# Antibody Fv design against a transposase

Transposase target: MWSEPYLETCCRSALHRLMLSGAAGRPPGMKDQPCLERLERMGLASQDTNGRYHPTPQGAARHESEILSPS

Starting Fv, with heavy (HC) and light (LC) chains each numbered sequentially: VH: EVQLVESGGGLVQPGGSLRLSCAASGFTLSKYTMTWVRQAPGKGLEWVSYIISSNGLTYYADSVKGRFTISRDNSKNTLYLQMNSLRAEDTAVYYCARSSTNSLSTGLDVWGQGTLVTVSS VL: DIQMTQSPSSLSASVGDRVTITCQASQDVGEWLNWYQQKPGKAPKLLIYDASKLHTGVPSRFSGSGSGTDFTFTISSLQPEDIATYYCQQISSYRITFGQGTKVEIK

Co-folded model of the target and the binder:
């Protein structure tokens, strides 16, 4: 069974802040840059032409399942 | 039974406006990322827009950005696409589609049958 | 945007033939690639998600493989009801894109 059971705390926090950054996206070069890069490698975030990060469809789904709907 | 039904298509002159509706049944629309995809006659599929379930963020293809607005009315379980400043190249069948859910695997797993928009030149 | 290029644009094959369609991404999309079937006059249907996983109810003659930039979709034994146009779709970017489609016909 393929699974990615959880995100590390840094990546969870970065994904949450990414979802809160609005349509303009999250700027590069902040403290959570390494976590945004990891999210991108996992397919959960991607950059626009100005280098700002946005959630992918699966990143939004992952945020919903792991962060917004905890037990 | 999970269903999506588009409506509001028709003939409109260039520069005109039209609002498409997509009524969802069998599931709660606000729990899913909802997508508009269009297909010009005889052409392939083109992504238009989606609205993210949890926070309502919207994204648009460059070809429609600034002219089209995706929205939803959760009390009516309905997705909308407001199309302004229409051009001949917007002529297409417009489908609404549901992204698969809170799973780690995503795809457009439910589609409506589409509504035709014709922008006459 | 990530461009998705399908090959071939169209093909004709006989019932029972093995059919192979490729999809090439302009940049690495991981396994975040889906395949759709669209029969004439109908809405698309999801066949394969995450490059290789069959969607519920899809016949086992359909399969997908690949990762990164090069993906393959295969019909192991073409049936008359498989006349359709097939599309790949990437969801690695927040700006999703489709391939241009591959039309499959029966000789």
């Amino acid at each position: 069974m393929w699974s990615e059971p959880y995100l590390e705390t840094c990546c969870r926090s970065a994904l949450h802040r990414l979802m809160l950054s609005g349509a303009a996206g999250r700027p590069p070069g902040m403290k959570d840059q390494p976590c945004l890069e990891r999210l991108e490698r996992m397919g959960l975030a991607s950059q626009d032409t100005n280098g700002r990060y946005h959630p992918t469809p699966q990143g939004a789904a992952r945020h919903e399942s792991e962060i917004l709907s905890p037990s | 039974e999970v269903q999506l039904v588009e409506s509001g298509g028709g003939l409109v002159q260039p520069g005109g406006s039209l609002r498409l509706s997509c009524a969802a049944s069998g599931f709660t629309l606000s729990k899913y990322t909802m997508t508009w995809v269009r297909q010009a006659p005889g052409k392939g599929l083109e992504w238009v827009s989606y609205i993210i379930s949890s926070n309502g963020l919207t994204y648009y293809a460059d070809s429609v950005k600034g002219r089209f607005t995706i929205s939803r009315d959760n009390s009516k379980n309905t997705l909308y696409l407001q199309m302004n400043s229409l051009r001949a190249e917007d002529t297409a069948v417009y489908y609404c589609a549901r992204s698969s859910t809170n799973s780690l695997s995503t795809g457009l797993d439910v589609w409506g049958q589409g509504t035709l928009v014709t922008v006459s030149s | 945007d990530i461009q998705m290029t399908q090959s071939p644009s169209s093909l004709s094959a006989s019932v029972g033939d093995r059919v192979t369609i490729t999809c090439q991404a302009s940049q690495d999309v991981g396994e975040w690639l889906n395949w759709y079937q669209q029969k004439p006059g109908k809405a698309p249907k999801l066949l394969i998600y995450d490059a290789s996983k069959l969607h519920t109810g899809v016949p086992s003659r359909f399969s997908g493989s690949g990762s990164g930039t090069d993906f393959t979709f295969t019909i192991s034994s073409l049936q008359p009801e498989d006349i359709a146009t097939y599309y790949c779709q990437q969801i690695s970017s927040y700006r999703i894109t489709f391939g241009q489609g591959t039309k499959v016909e029966i000789k």

All structures here were computed, and every binding outcome is a prediction from a modelled interface, not a measurement.

## 1. LC I91T + LC S93K

Relative to the starting design, LC I91T + LC S93K made a better predicted binder. In CDR-L3, LC Thr91 kept the backbone hydrogen bond to target Gln58 and added a second, which isoleucine's side chain cannot supply. LC Lys93 packed against target Ser46, which serine had only grazed. Either could have helped, and both were carried forward as the running best.

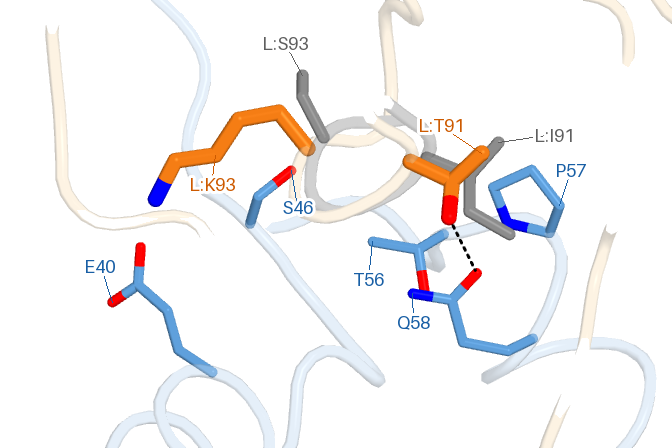
LC I91T + LC S93K near target Ser46 and Gln58, with old side chains gray, new ones orange and target residues blue. Only one of the repeated predictions is pictured each time, with dashes for its possible hydrogen bonds; the discussion ignores those that don't recur across predictions.

## 2. HC S54R + LC S92N + LC Y94S

Following HC S54R + LC S92N + LC Y94S, predicted binding was severely impaired, and the complex could not be modelled reliably. Both original serines had made only glancing contacts, whereas LC Tyr94 had packed against target Ser46, Asp48 and His54. Losing that ring was a plausible cause, as was crowding by the larger replacements for serine.

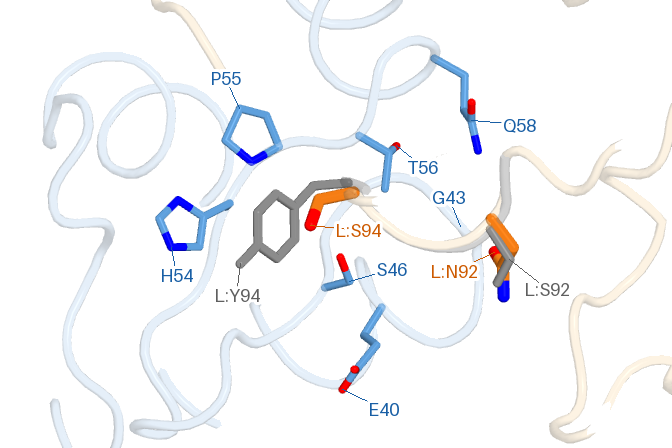
LC Y94S + LC S92N laid onto the earlier pose, near target Gly43, Ser46 and His54.

## 3. HC S54D + LC Y94H

HC S54D + LC Y94H appeared detrimental to predicted binding. LC His94 preserved most of tyrosine's contacts and hydrogen-bonded to target Ser46. HC Asp54, in CDR-H2, bonded to target His63 and packed on Leu68, but brought a negative charge close to target Glu64. That repulsion may have outweighed the new contacts.

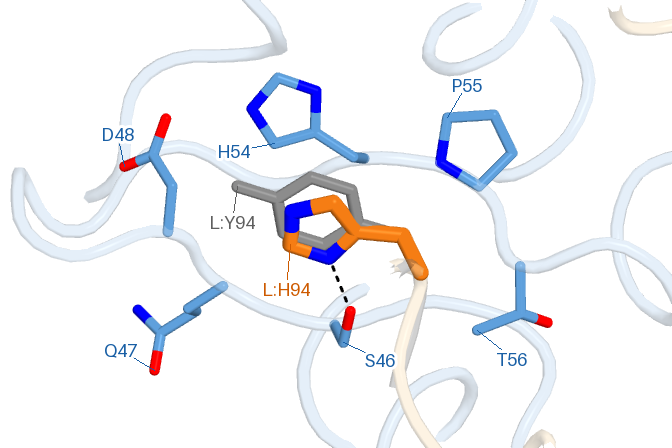
LC Y94H beside target Ser46, Asp48 and His54.

## 4. HC T106V + LC W32N + LC S92H

Relative to the running best, HC T106V + LC W32N + LC S92H gave a roughly equivalent predicted binder and was not kept. HC Val106 packed on target Pro57 and Gln58, like the similarly shaped threonine. In CDR-L1, LC Asn32 lost tryptophan's contacts with target Met42 and Gly43 but hydrogen-bonded to Gln58. LC His92 took over the Gly43 contact, and LC Lys93 gained a salt bridge to target Glu40, so gains and losses may have cancelled.

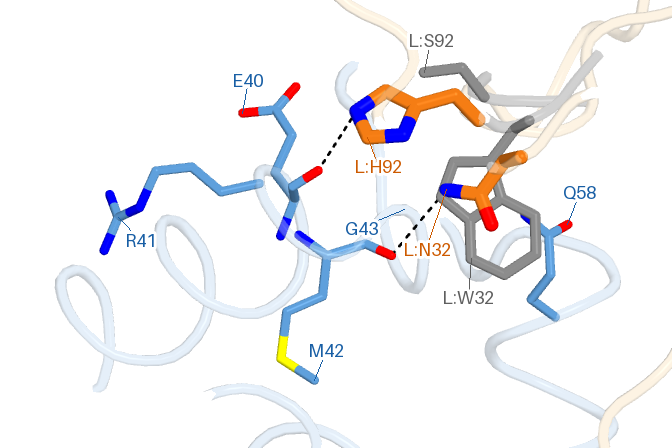
LC W32N + LC S92H near target Met42, Gly43 and Gln58.

## 5. LC S92P + LC Y94F

Following LC S92P + LC Y94F, predicted binding fell sharply, and no dependable docking emerged. Phenylalanine retained the ring that had lain against target Asp48 and His54, dropping only the hydroxyl. Proline restricts the backbone and may have distorted CDR-L3, whose main chain bonded to target Ser46 and Gln58. The two effects could not be separated.

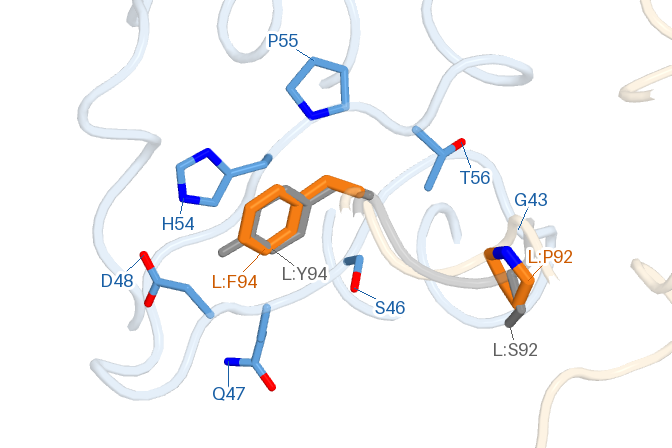
LC Y94F + LC S92P near target Ser46, Asp48 and His54.

## 6. HC T106V + LC W32V + LC T91H

HC T106V + LC W32V + LC T91H appeared unfavorable for predicted binding. HC Val106 again preserved threonine's packing, making the LC mutations likelier causes. LC Val32 lost target Met42 and Gly43 and only brushed Gln58. LC His91 packed on Gln58 but made neither of threonine's hydrogen bonds to it.

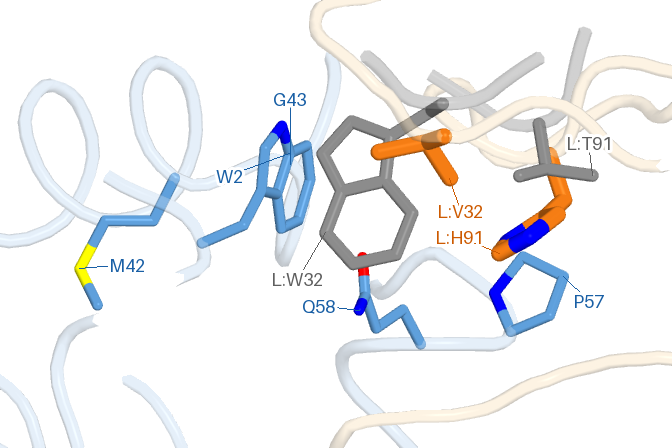
LC W32V + LC T91H near target Met42, Gly43 and Gln58.

## 7. HC Y59F + LC Y94A

Relative to the running best, HC Y59F + LC Y94A made a far poorer predicted binder, with an unresolved binding mode. Both tyrosines had packed on target His54, and HC Tyr59 had also hydrogen-bonded to it. Removing one's hydroxyl and the other's whole ring probably undermined this site from both sides.

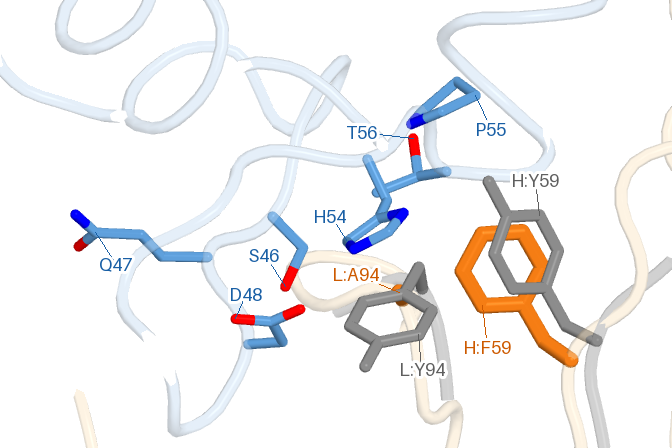
LC Y94A + HC Y59F near target Ser46, Asp48 and His54.

## 8. HC Y50G + HC T101A + LC K93G

Following HC Y50G + HC T101A + LC K93G, predicted binding was greatly impaired, and the Fv could not be placed with confidence. HC Tyr50 had packed on target Pro57 and LC Lys93 on Ser46, while HC Thr101 had scarcely reached Ala61. The glycines may have left a cavity over Pro57 and loosened the loops.

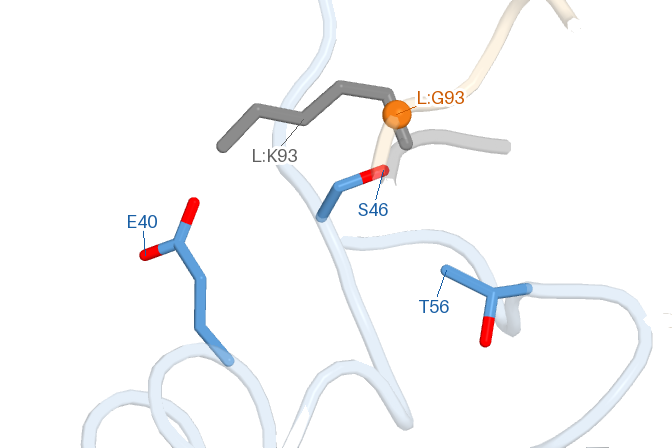
LC K93G laid onto the earlier pose, near target Glu40, Ser46 and Thr56.

## 9. HC Y59W + HC S103R

HC Y59W + HC S103R appeared harmful to predicted binding. HC Trp59 packed on target Ala23 and His54 but lost tyrosine's hydrogen bond to His54. In CDR-H3, HC Arg103 formed a salt bridge with target Glu66, yet sat close to positively charged Arg62, where serine had simply packed. The lost bond, the repulsion or both could have been responsible.

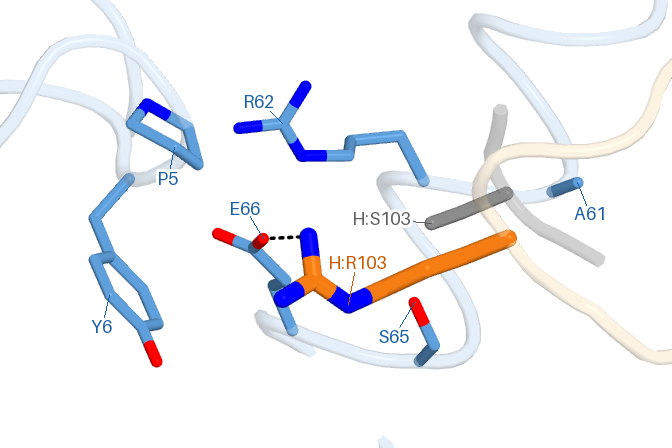
HC S103R near target Arg62, Ser65 and Glu66.

## 10. HC N55A + LC K93S

Relative to the running best, HC N55A + LC K93S made a better predicted binder. HC Ala55 traded a hydrogen bond to the backbone of target Met19 for packing against that hydrophobic residue. Nearby, HC Leu57 shifted from target Ala23 to Met19, HC Ile52 reached Pro55, and HC Ser54 bonded to Glu64, suggesting a better-seated CDR-H2.

Restoring LC Ser93 gave up packing on target Ser46, as did LC Tyr94, and LC Trp32 lost its bond to Met42. This design became the running best, differing from the start by HC N55A + LC I91T.

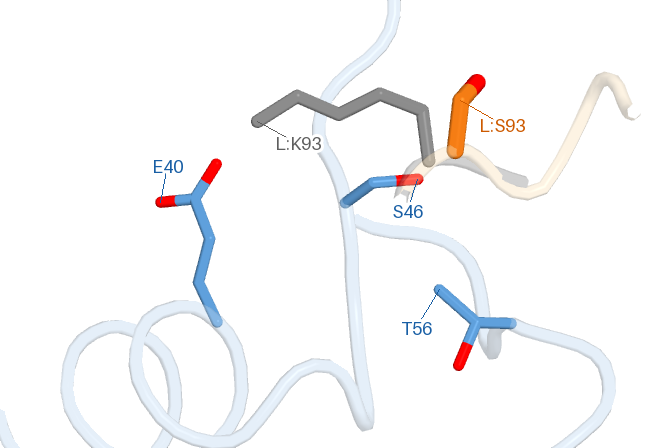
LC K93S near target Glu40, Ser46 and Thr56.

## 11. HC T58R + HC S100G + LC Y94W

Following HC T58R + HC S100G + LC Y94W, predicted binding was essentially unchanged, and the running best stayed. HC positions 58 and 100 remained marginal to target Ala23 and Ala61, respectively. LC Trp94 kept tyrosine's backbone bond to target Ser46 and its packing on Asp48 and His54, and also packed on Ser46, suggesting room for another large aromatic.

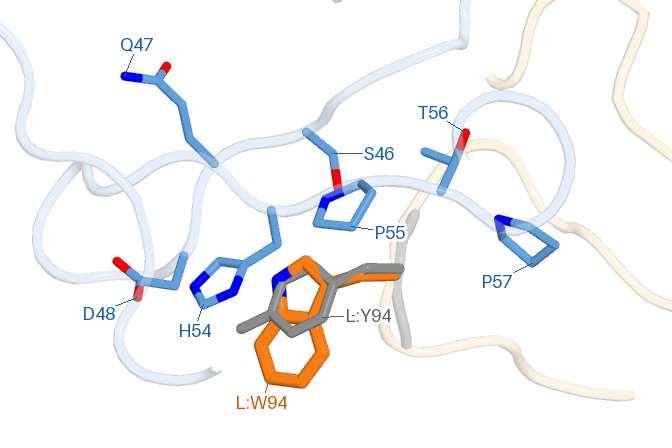
LC Y94W beside target Ser46, Asp48 and His54.

## 12. HC T33K + HC I52L + LC S92G

HC T33K + HC I52L + LC S92G appeared strongly detrimental to predicted binding. HC Lys33 packed on target Pro57, placing a charge by a nonpolar surface, where threonine had only skimmed Ala60. HC Leu52 kept target Ala60 but lost Pro55, and HC Ser54 switched its bond from target Glu64 to His63. LC Gly92 stayed peripheral. Burying lysine may have been costly, though the contacts did not fully explain so large a drop.

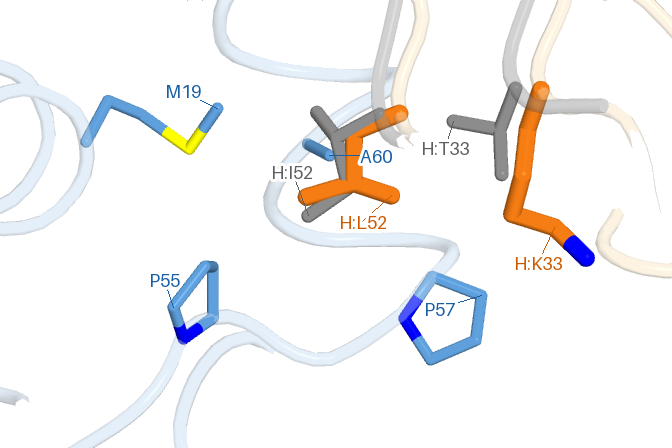
HC I52L + HC T33K near target Pro55, Pro57 and Ala60.

## 13. HC L57I + HC Y59H

Relative to the running best, HC L57I + HC Y59H made a poorer predicted binder. HC Ile57 gained target Ala23 but lost Pro55, which HC Ile52 also ceased to touch. The shorter HC His59 retained tyrosine's packing but not its hydrogen bond to target His54. Either loss could have mattered.

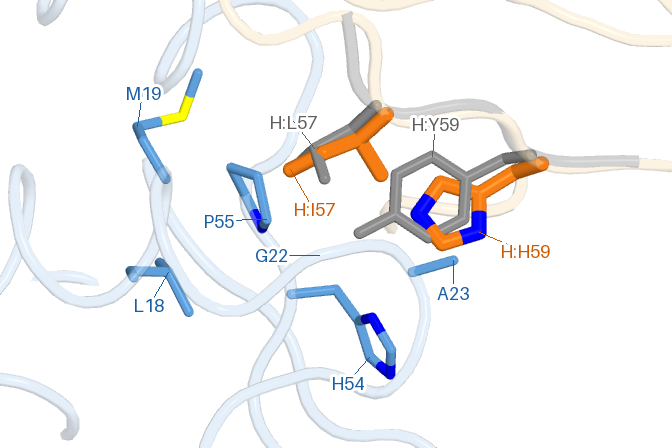
HC L57I + HC Y59H near target Met19, Ala23, His54 and Pro55.

## 14. HC I52P + HC L104F

Following HC I52P + HC L104F, the complex showed impaired predicted binding. HC Pro52 kept target Ala60 but swapped Pro55 for Met19, and HC Phe104 reached target Pro5, where leucine had grazed Trp2. The bond to target Glu64 passed from HC Ser54 to HC Ser53. LC Trp32 and LC Thr91 lost packing on target Gln58 and Pro57, respectively, suggesting an unfavorable shift across the interface.

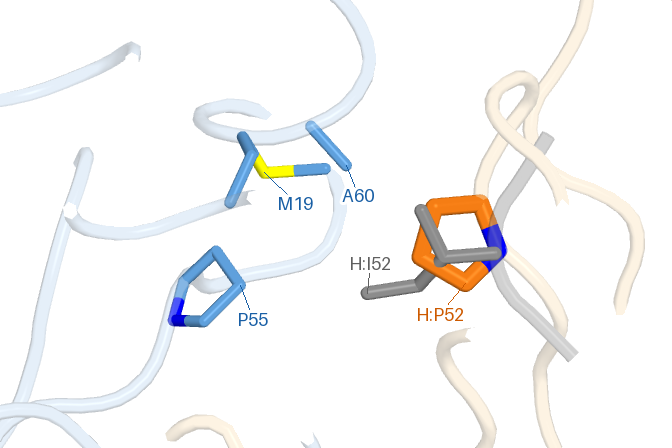
HC I52P near target Met19, Pro55 and Ala60.

## 15. LC W32F + LC S93G

LC W32F + LC S93G appeared detrimental to predicted binding. LC Phe32 kept tryptophan's packing on target Gly43 and Gln58 and added Met42, while LC Gly93 stayed as peripheral as serine. These contacts did not explain the decline, though a smaller ring or a more flexible loop might have contributed.

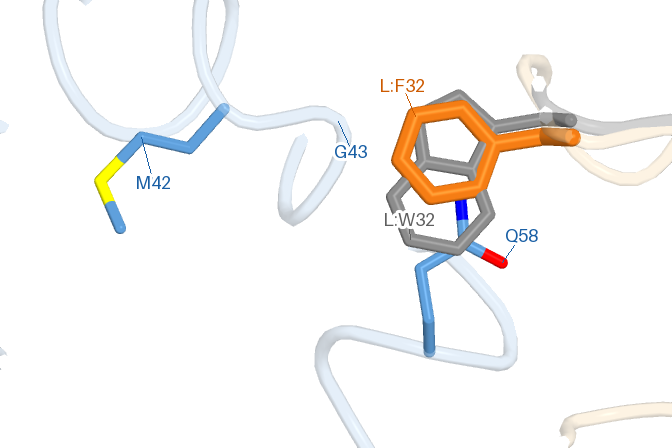
LC W32F beside target Met42, Gly43 and Gln58.

## 16. HC L57F + HC T58A + HC N102Q

Relative to the running best, HC L57F + HC T58A + HC N102Q made a better predicted binder and was kept. HC Phe57 retained leucine's packing on target Met19, Gly22 and Pro55 and added Ala23. HC Ser54 gained a backbone bond to target Glu64, while HC Ile52 lost Pro55. HC position 58 stayed marginal and 102 made no stable contact, so the broad ring was the likeliest contributor, though it was not tested alone.

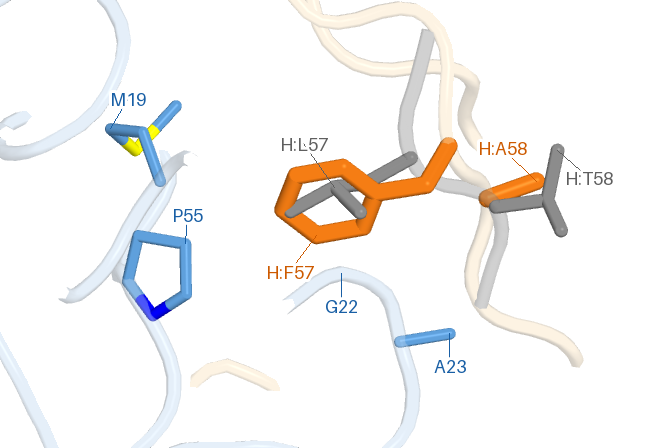
HC L57F + HC T58A near target Met19, Gly22, Ala23 and Pro55.

## Final design

The best design overall carried HC N55A + HC L57F + HC T58A + HC N102Q + LC I91T. It had a confidently modelled interface and was predicted to bind far better than the start.

Final sequence: VH: EVQLVESGGGLVQPGGSLRLSCAASGFTLSKYTMTWVRQAPGKGLEWVSYIISSAGFAYYADSVKGRFTISRDNSKNTLYLQMNSLRAEDTAVYYCARSSTQSLSTGLDVWGQGTLVTVSS VL: DIQMTQSPSSLSASVGDRVTITCQASQDVGEWLNWYQQKPGKAPKLLIYDASKLHTGVPSRFSGSGSGTDFTFTISSLQPEDIATYYCQQTSSYRITFGQGTKVEIK

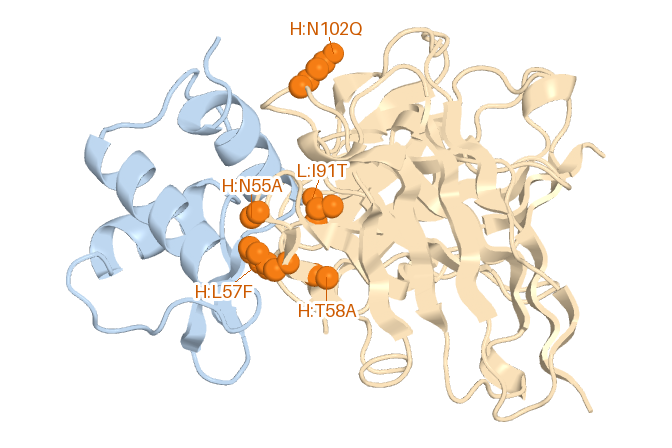
The whole final complex, with the target pale blue, the binder pale orange and side chains that differ from the start as orange spheres.

## What the target wants

The predictions favored nonpolar coverage of target Met19, Gly22, Ala23 and Pro55, with alanine at HC 55 and phenylalanine at HC 57. HC Tyr50 and LC Ile96 packed on target Pro57, and HC Ile52 on Ala60. Around target His54, the predictions favored a hydrogen-bonding tyrosine at HC 59 and tyrosine or tryptophan at LC 94.

Target Gln58 suited a small hydrogen-bonding threonine at LC 91, with packing from LC Trp32 and HC Thr106. Target Glu64 took hydrogen bonds from HC Ser53 and HC Ser54, and a salt bridge from HC Lys31.

Because mutations came in groups, individual blame remained uncertain. The predictions nevertheless argued against like charges beside target Glu64 or Arg62, lysine against Pro57, proline at HC 52 or LC 92, and small residues in place of HC Tyr50 or LC Tyr94.